Designing an antibody Fv against cytidine deaminase

Target, cytidine deaminase from placental mammals: MAQERPSCAVEPEHVQRLLLSSREAKKSAYCPYSRFPVGAALLTGDGRIFSGCNIENACYPLGVCAERTAIQKAISEGYKDFRAIAISSDLQEEFISPCGACRQVMREFGTDWAVYMTKPDGTFVVRTVQELLPASFGPEDLQKIQ

Starting Fv: VH: QVQLQESGPGLVAPSQSLSITCTVSGFSLSNSFLNWVRQPPGKGLEWLGMIIFDDETSYNSALKSRLSISKDNSKSQVFLKMNSLHTDDTARYYCARLFILDDHYWGQGTTVTVSS VL: DIVLTQSPASLSASVGETVTITCRASGNIEELVAWYQQKQGKSPQLLVYYASYLADGVPSRFSGSGSGTQYSLKINSLQPDDFGSYYCQHRGSKSTFGGGTKLEIK

The site combines a target helix, running from about Pro12 to Glu24, with a neighbouring strand around Phe124 and some loops. At the start, the light chain and CDR-H3 cover the helix, while CDR-H1 and CDR-H2 lie toward the strand. Numbering is sequential along each chain, not by an antibody scheme. All structures and binding outcomes here are computer predictions, not measurements.

Variant 1. Should tyrosine be adopted in place of light-chain Arg91, the target is predicted to be held far more weakly. The arginine makes a backbone hydrogen bond to target Gln16, and the variant has no reliable pose. A stiff ring may not fit where the flexible side chain does.

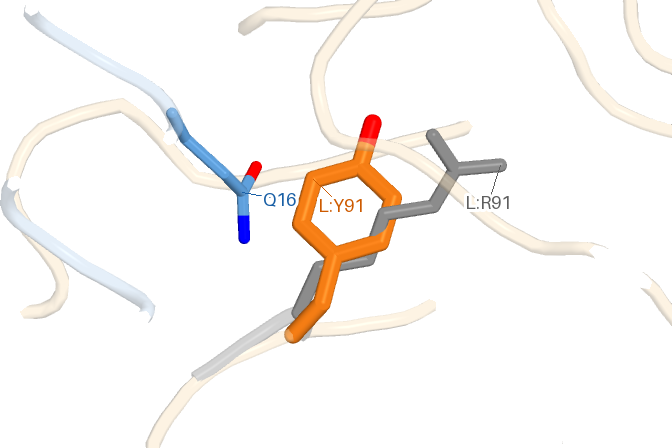
Tyrosine in place of light-chain Arg91 near target Gln16, laid onto the earlier pose, with the old side chain gray, the new one orange and target residues blue. Only one of the repeated predictions is pictured each time, with dashes for its possible hydrogen bonds; only those that persist from model to model count as bonds in the text.

Variant 2. What glutamate in place of heavy-chain Ile100 does to predicted binding is weaken it greatly. The isoleucine only grazes target Val15, Gln16 and Phe124, yet the glutamate variant finds no convincing placement. Burying a charge in this largely nonpolar spot is probably costly.

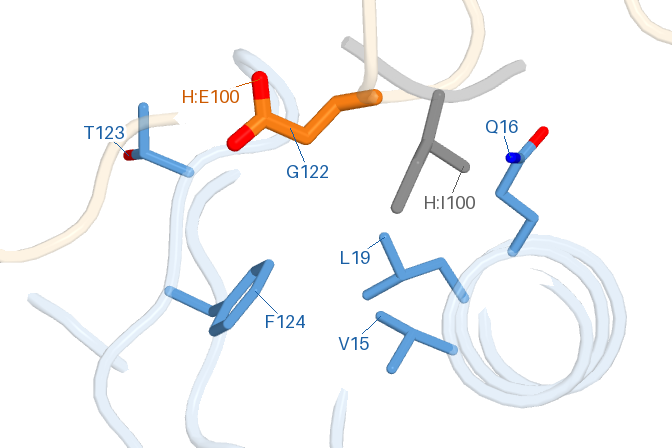
Glutamate in place of heavy-chain Ile100, with target Val15, Gln16, Leu19 and Phe124.

Variant 3. According to the prediction, tryptophan in place of light-chain Tyr50 makes the binder far worse at holding the target. The tyrosine rests on Leu20 of the target helix. With tryptophan the pose becomes uncertain, perhaps because the larger ring crowds the helix.

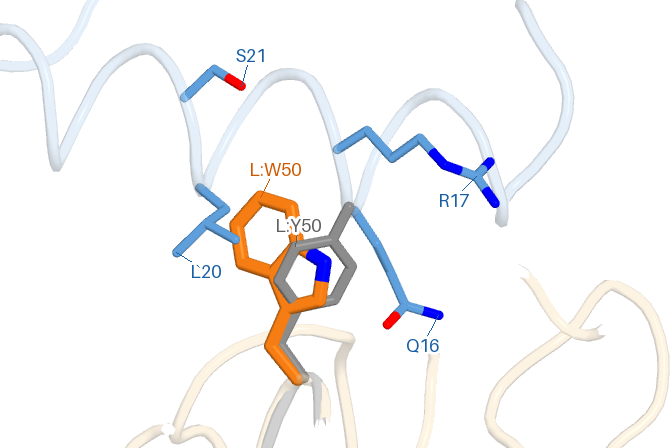
Tryptophan in place of light-chain Tyr50, laid onto the earlier pose, with target Gln16, Arg17 and Leu20.

Variant 4. Glutamine in place of heavy-chain Asp54 leaves predicted affinity about as it is. Both side chains lie against target Arg5, so the negative charge seems dispensable. The edit is not kept.

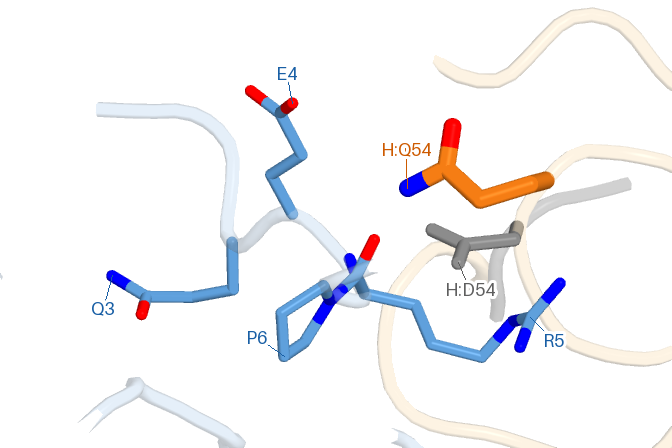
Glutamine in place of heavy-chain Asp54, with target Gln3 to Pro6.

Variant 5. If the binder takes on tyrosine in place of heavy-chain Ser32, its predicted engagement is severely impaired. The serine just brushes target Thr123, and the variant cannot be placed with confidence. There may be no room for a ring in this part of CDR-H1.

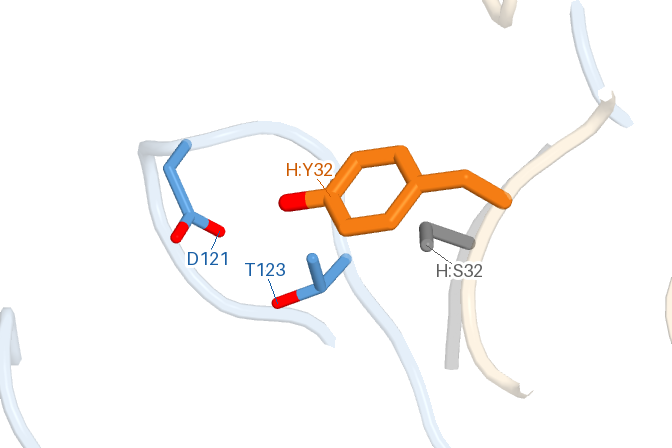
Tyrosine in place of heavy-chain Ser32, with target Asp121 and Thr123.

Variant 6. With leucine in place of light-chain Tyr50, the target is expected to be held far more weakly. No dependable pose replaces the packing on target Leu20. Since tryptophan also fares badly, the position seems to need tyrosine's particular shape or hydroxyl, beyond simple hydrophobicity.

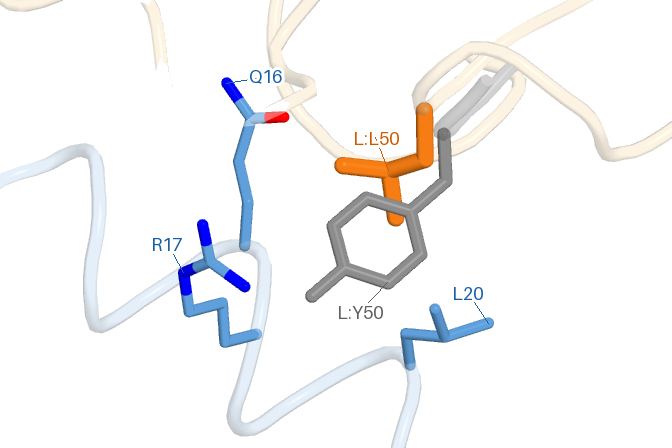
Leucine in place of light-chain Tyr50, with target Gln16, Arg17 and Leu20.

Variant 7. What serine in place of heavy-chain Ile100 and aspartate in place of light-chain Tyr50 do together is sharply weaken predicted binding. Both put polar groups beside nonpolar target residues, Val15 and Phe124 for the first and Leu20 for the second, and the pose is unresolved. The Tyr50 edit is a natural suspect, but neither is tested alone.

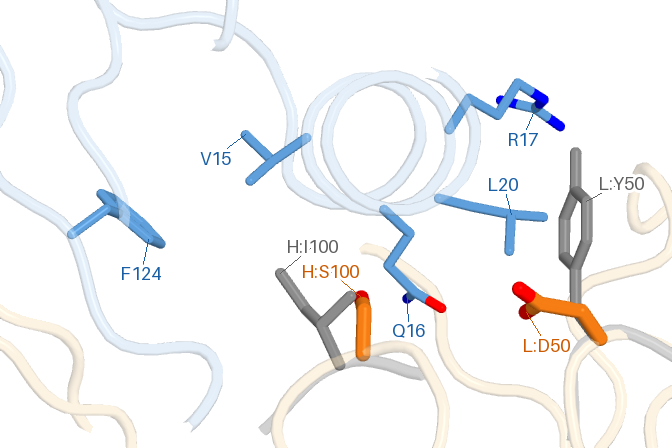
Serine in place of heavy-chain Ile100 and aspartate in place of light-chain Tyr50, laid onto the earlier pose, with target Val15, Leu20 and Phe124.

Variant 8. According to the prediction, tyrosine in place of heavy-chain Phe33 makes the binder better at holding the target. The ring stays on target Phe124 and now also reaches Pro12, plausibly tying strand and helix together. Heavy-chain Phe53 picks up target Val126, although heavy-chain Glu56 loses its salt bridge to target Arg5. This becomes the best design so far.

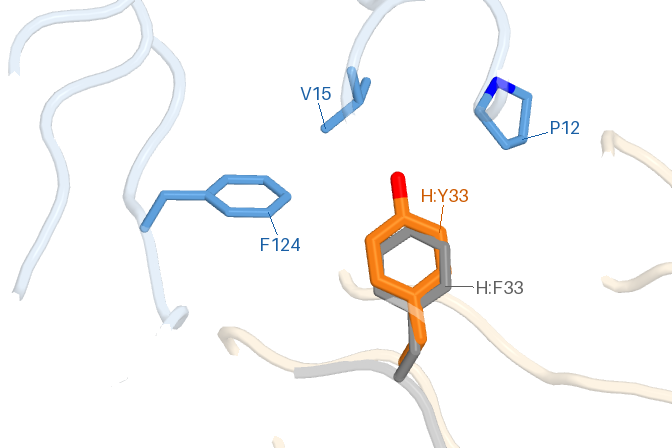
Tyrosine in place of heavy-chain Phe33, with target Pro12, Val15 and Phe124.

Variant 9. Glutamine in place of heavy-chain Tyr33 greatly weakens predicted affinity. The ring that spans target Pro12 and Phe124 is gone, and no credible pose remains. A flexible amide is probably a poor substitute for a flat aromatic face. Tyr33 stays.

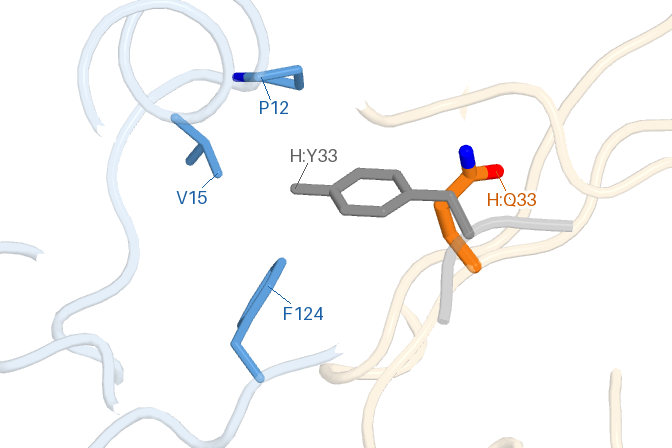
Glutamine in place of heavy-chain Tyr33, with target Pro12, Val15 and Phe124.

Variant 10. If the binder takes on phenylalanine in place of light-chain Tyr49, its predicted engagement is roughly preserved. This framework tyrosine skims target Leu20 and Arg23, whereas phenylalanine makes no lasting contact, and heavy-chain Ile100 comes off target Phe124. The hydroxyl appears to matter little, and the edit is dropped.

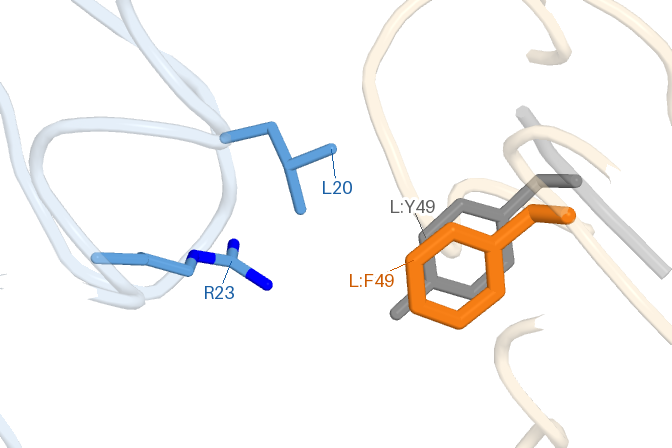
Phenylalanine in place of light-chain Tyr49, with target Leu20 and Arg23.

Variant 11. Should glycine be adopted in place of heavy-chain Ile100, the target is predicted to be held more tightly. By now the isoleucine sits against target Leu19, Gly122 and Phe124, while glycine only brushes Gln16 and Leu19. Heavy-chain Arg97 also loses its hydrogen bond to the backbone of target Asp121. The contacts do not explain the gain, though glycine may let CDR-H3 settle with less strain. This is now the best design so far.

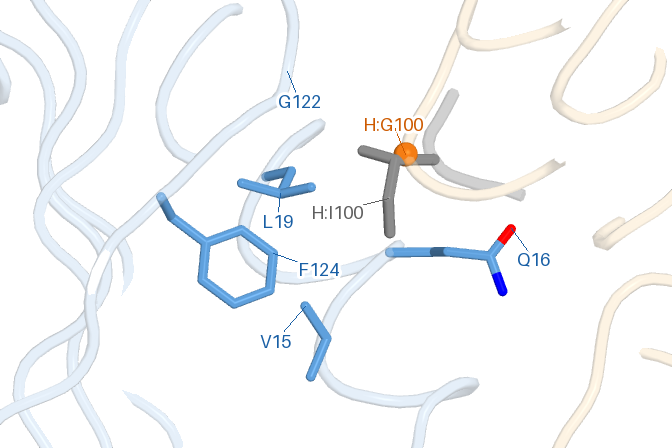
Glycine in place of heavy-chain Ile100, with target Gln16, Leu19, Gly122 and Phe124.

Variant 12. Asparagine in place of heavy-chain Asp54 does little to computed binding. A glancing contact with target Arg5 and Ala9 gives way to a hydrogen bond with Ser7. Such a bond, probably exposed to competing water, may be worth little. Asp54 stays.

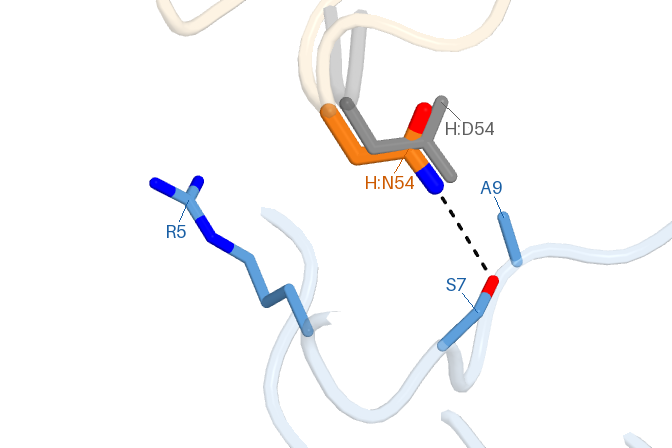
Asparagine in place of heavy-chain Asp54, with target Arg5, Ser7 and Ala9.

Variant 13. According to the prediction, asparagine in place of both heavy-chain Asp54 and heavy-chain Phe99 makes the binder no better or worse at holding the target. Neither asparagine keeps a stable contact, although Phe99 lies against target Pro12, Val15 and Gln16. The contacts do not show why losing that ring is tolerated. Neither edit is kept.

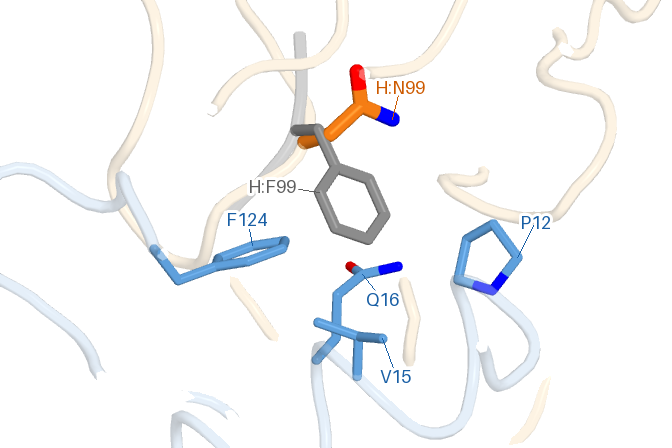
Asparagine in place of heavy-chain Phe99, with target Pro12, Val15, Gln16 and Phe124.

Variant 14. Phenylalanine in place of heavy-chain Tyr33, with valine in place of heavy-chain Phe99, weakens predicted affinity. Phe33 still meets target Pro12 and Phe124, but Val99 keeps Pro12 while giving up Val15 and Gln16, and heavy-chain Phe53 leaves Phe124. Undoing the earlier gain at position 33 could account for this, though the valine may contribute.

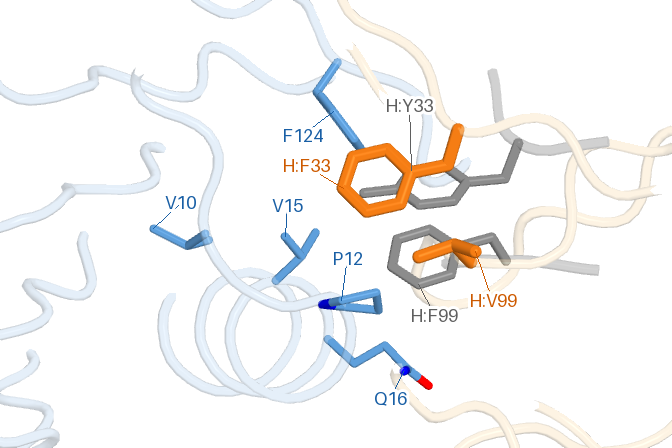
Phenylalanine in place of heavy-chain Tyr33 and valine in place of heavy-chain Phe99, with target Pro12, Val15, Gln16 and Phe124.

Variant 15. If the binder takes on aspartate in place of heavy-chain Ile52 and tyrosine in place of heavy-chain Phe53, its predicted engagement is enhanced. Position 52 goes from no consistent contact to grazing target Ala9. Tyr53 keeps the packing on target Ala9, Phe124 and Val126, and trades a backbone hydrogen bond to Arg5 for packing and hydrogen bonding with Tyr116. Heavy-chain Asn31 gains contact with target Phe95 and a backbone-to-backbone hydrogen bond with Phe124, while light-chain Ser93 meets target Pro12. The new hydroxyl is an appealing explanation, but the edits are only tested together. Both enter the best design so far.

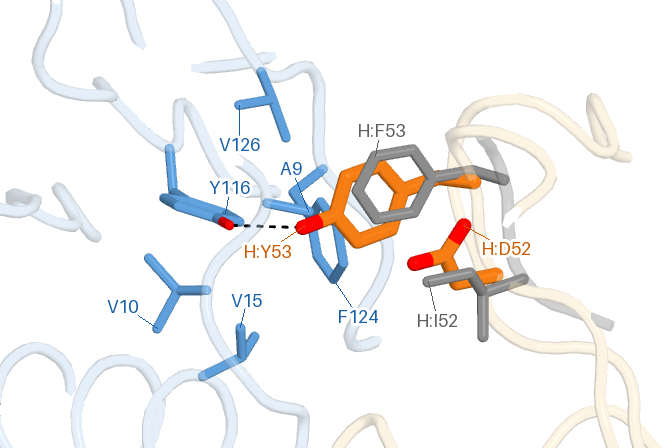
Aspartate in place of heavy-chain Ile52 and tyrosine in place of heavy-chain Phe53, with target Ala9, Tyr116, Phe124 and Val126.

Variant 16. With histidine in place of heavy-chain Tyr53 and phenylalanine in place of light-chain Leu32, the target is expected to be held far more weakly. No trustworthy pose emerges. Histidine may be too small and polar for the patch around target Tyr116 and Val126, or phenylalanine too bulky where the leucine meets target Glu13 and Gln16. Either could be responsible.

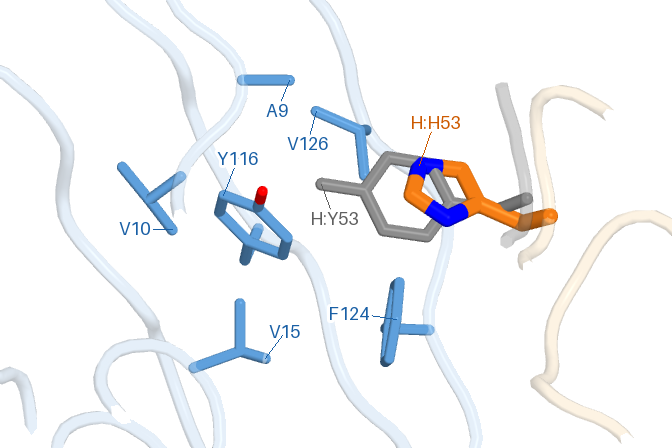
Histidine in place of heavy-chain Tyr53, with target Ala9, Tyr116, Phe124 and Val126.

Variant 17. What tyrosine in place of heavy-chain Ser30 does to predicted binding is weaken it. The serine lightly touches target Phe124, whereas the tyrosine just reaches Gln3. Heavy-chain Phe99 gains target Val15, but heavy-chain Tyr53 loses its packing on target Tyr116, suggesting that the added bulk disturbs a more useful contact.

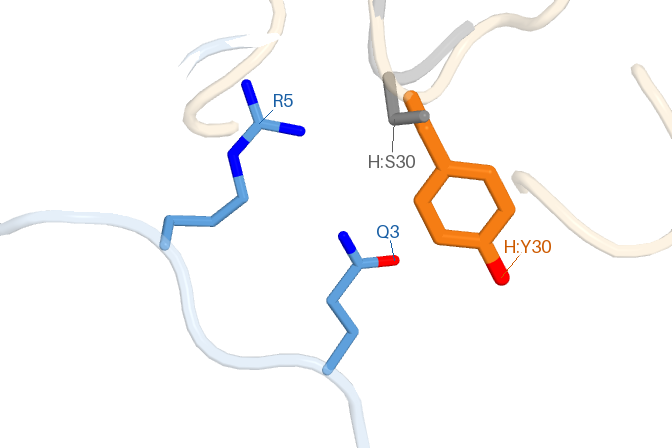
Tyrosine in place of heavy-chain Ser30, with target Gln3 and Arg5.

The overall best is variant 15, predicted to bind far better than the start. It carries heavy-chain Tyr33, Asp52, Tyr53 and Gly100, with the light chain unchanged.

Final Fv: VH: QVQLQESGPGLVAPSQSLSITCTVSGFSLSNSYLNWVRQPPGKGLEWLGMIDYDDETSYNSALKSRLSISKDNSKSQVFLKMNSLHTDDTARYYCARLFGLDDHYWGQGTTVTVSS VL: DIVLTQSPASLSASVGETVTITCRASGNIEELVAWYQQKQGKSPQLLVYYASYLADGVPSRFSGSGSGTQYSLKINSLQPDDFGSYYCQHRGSKSTFGGGTKLEIK

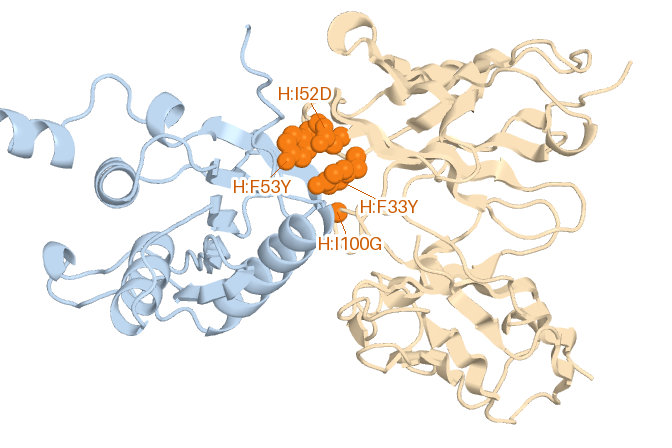
The final complex, with the target pale blue, the binder pale orange and side chains that differ from the start as orange spheres.

Against this target, the predictions favor aromatic rings around its Phe124. Heavy-chain Tyr33 spans target Pro12 and Phe124, and heavy-chain Tyr53, introduced together with Asp52, covers target Ala9, Phe124 and Val126 and hydrogen bonds to Tyr116. Heavy-chain Asn31 pairs with the strand's backbone. At heavy-chain position 100, glycine is preferred.

On the helix, they favor keeping light-chain Tyr50 over target Leu20 and light-chain Arg91 beside Gln16. Heavy-chain Leu101 and light-chain Tyr53 add packing on Leu20, and salt bridges join heavy-chain Asp102 to target Arg23 and light-chain Glu30 to target Arg17, though these four binder residues are never varied.

Heavy-chain position 54 and light-chain position 49 tolerate conservative edits. The predictions argue against tyrosine at heavy-chain positions 30 and 32, glutamate at heavy-chain 100, and losing the aromatic ring at heavy-chain 33.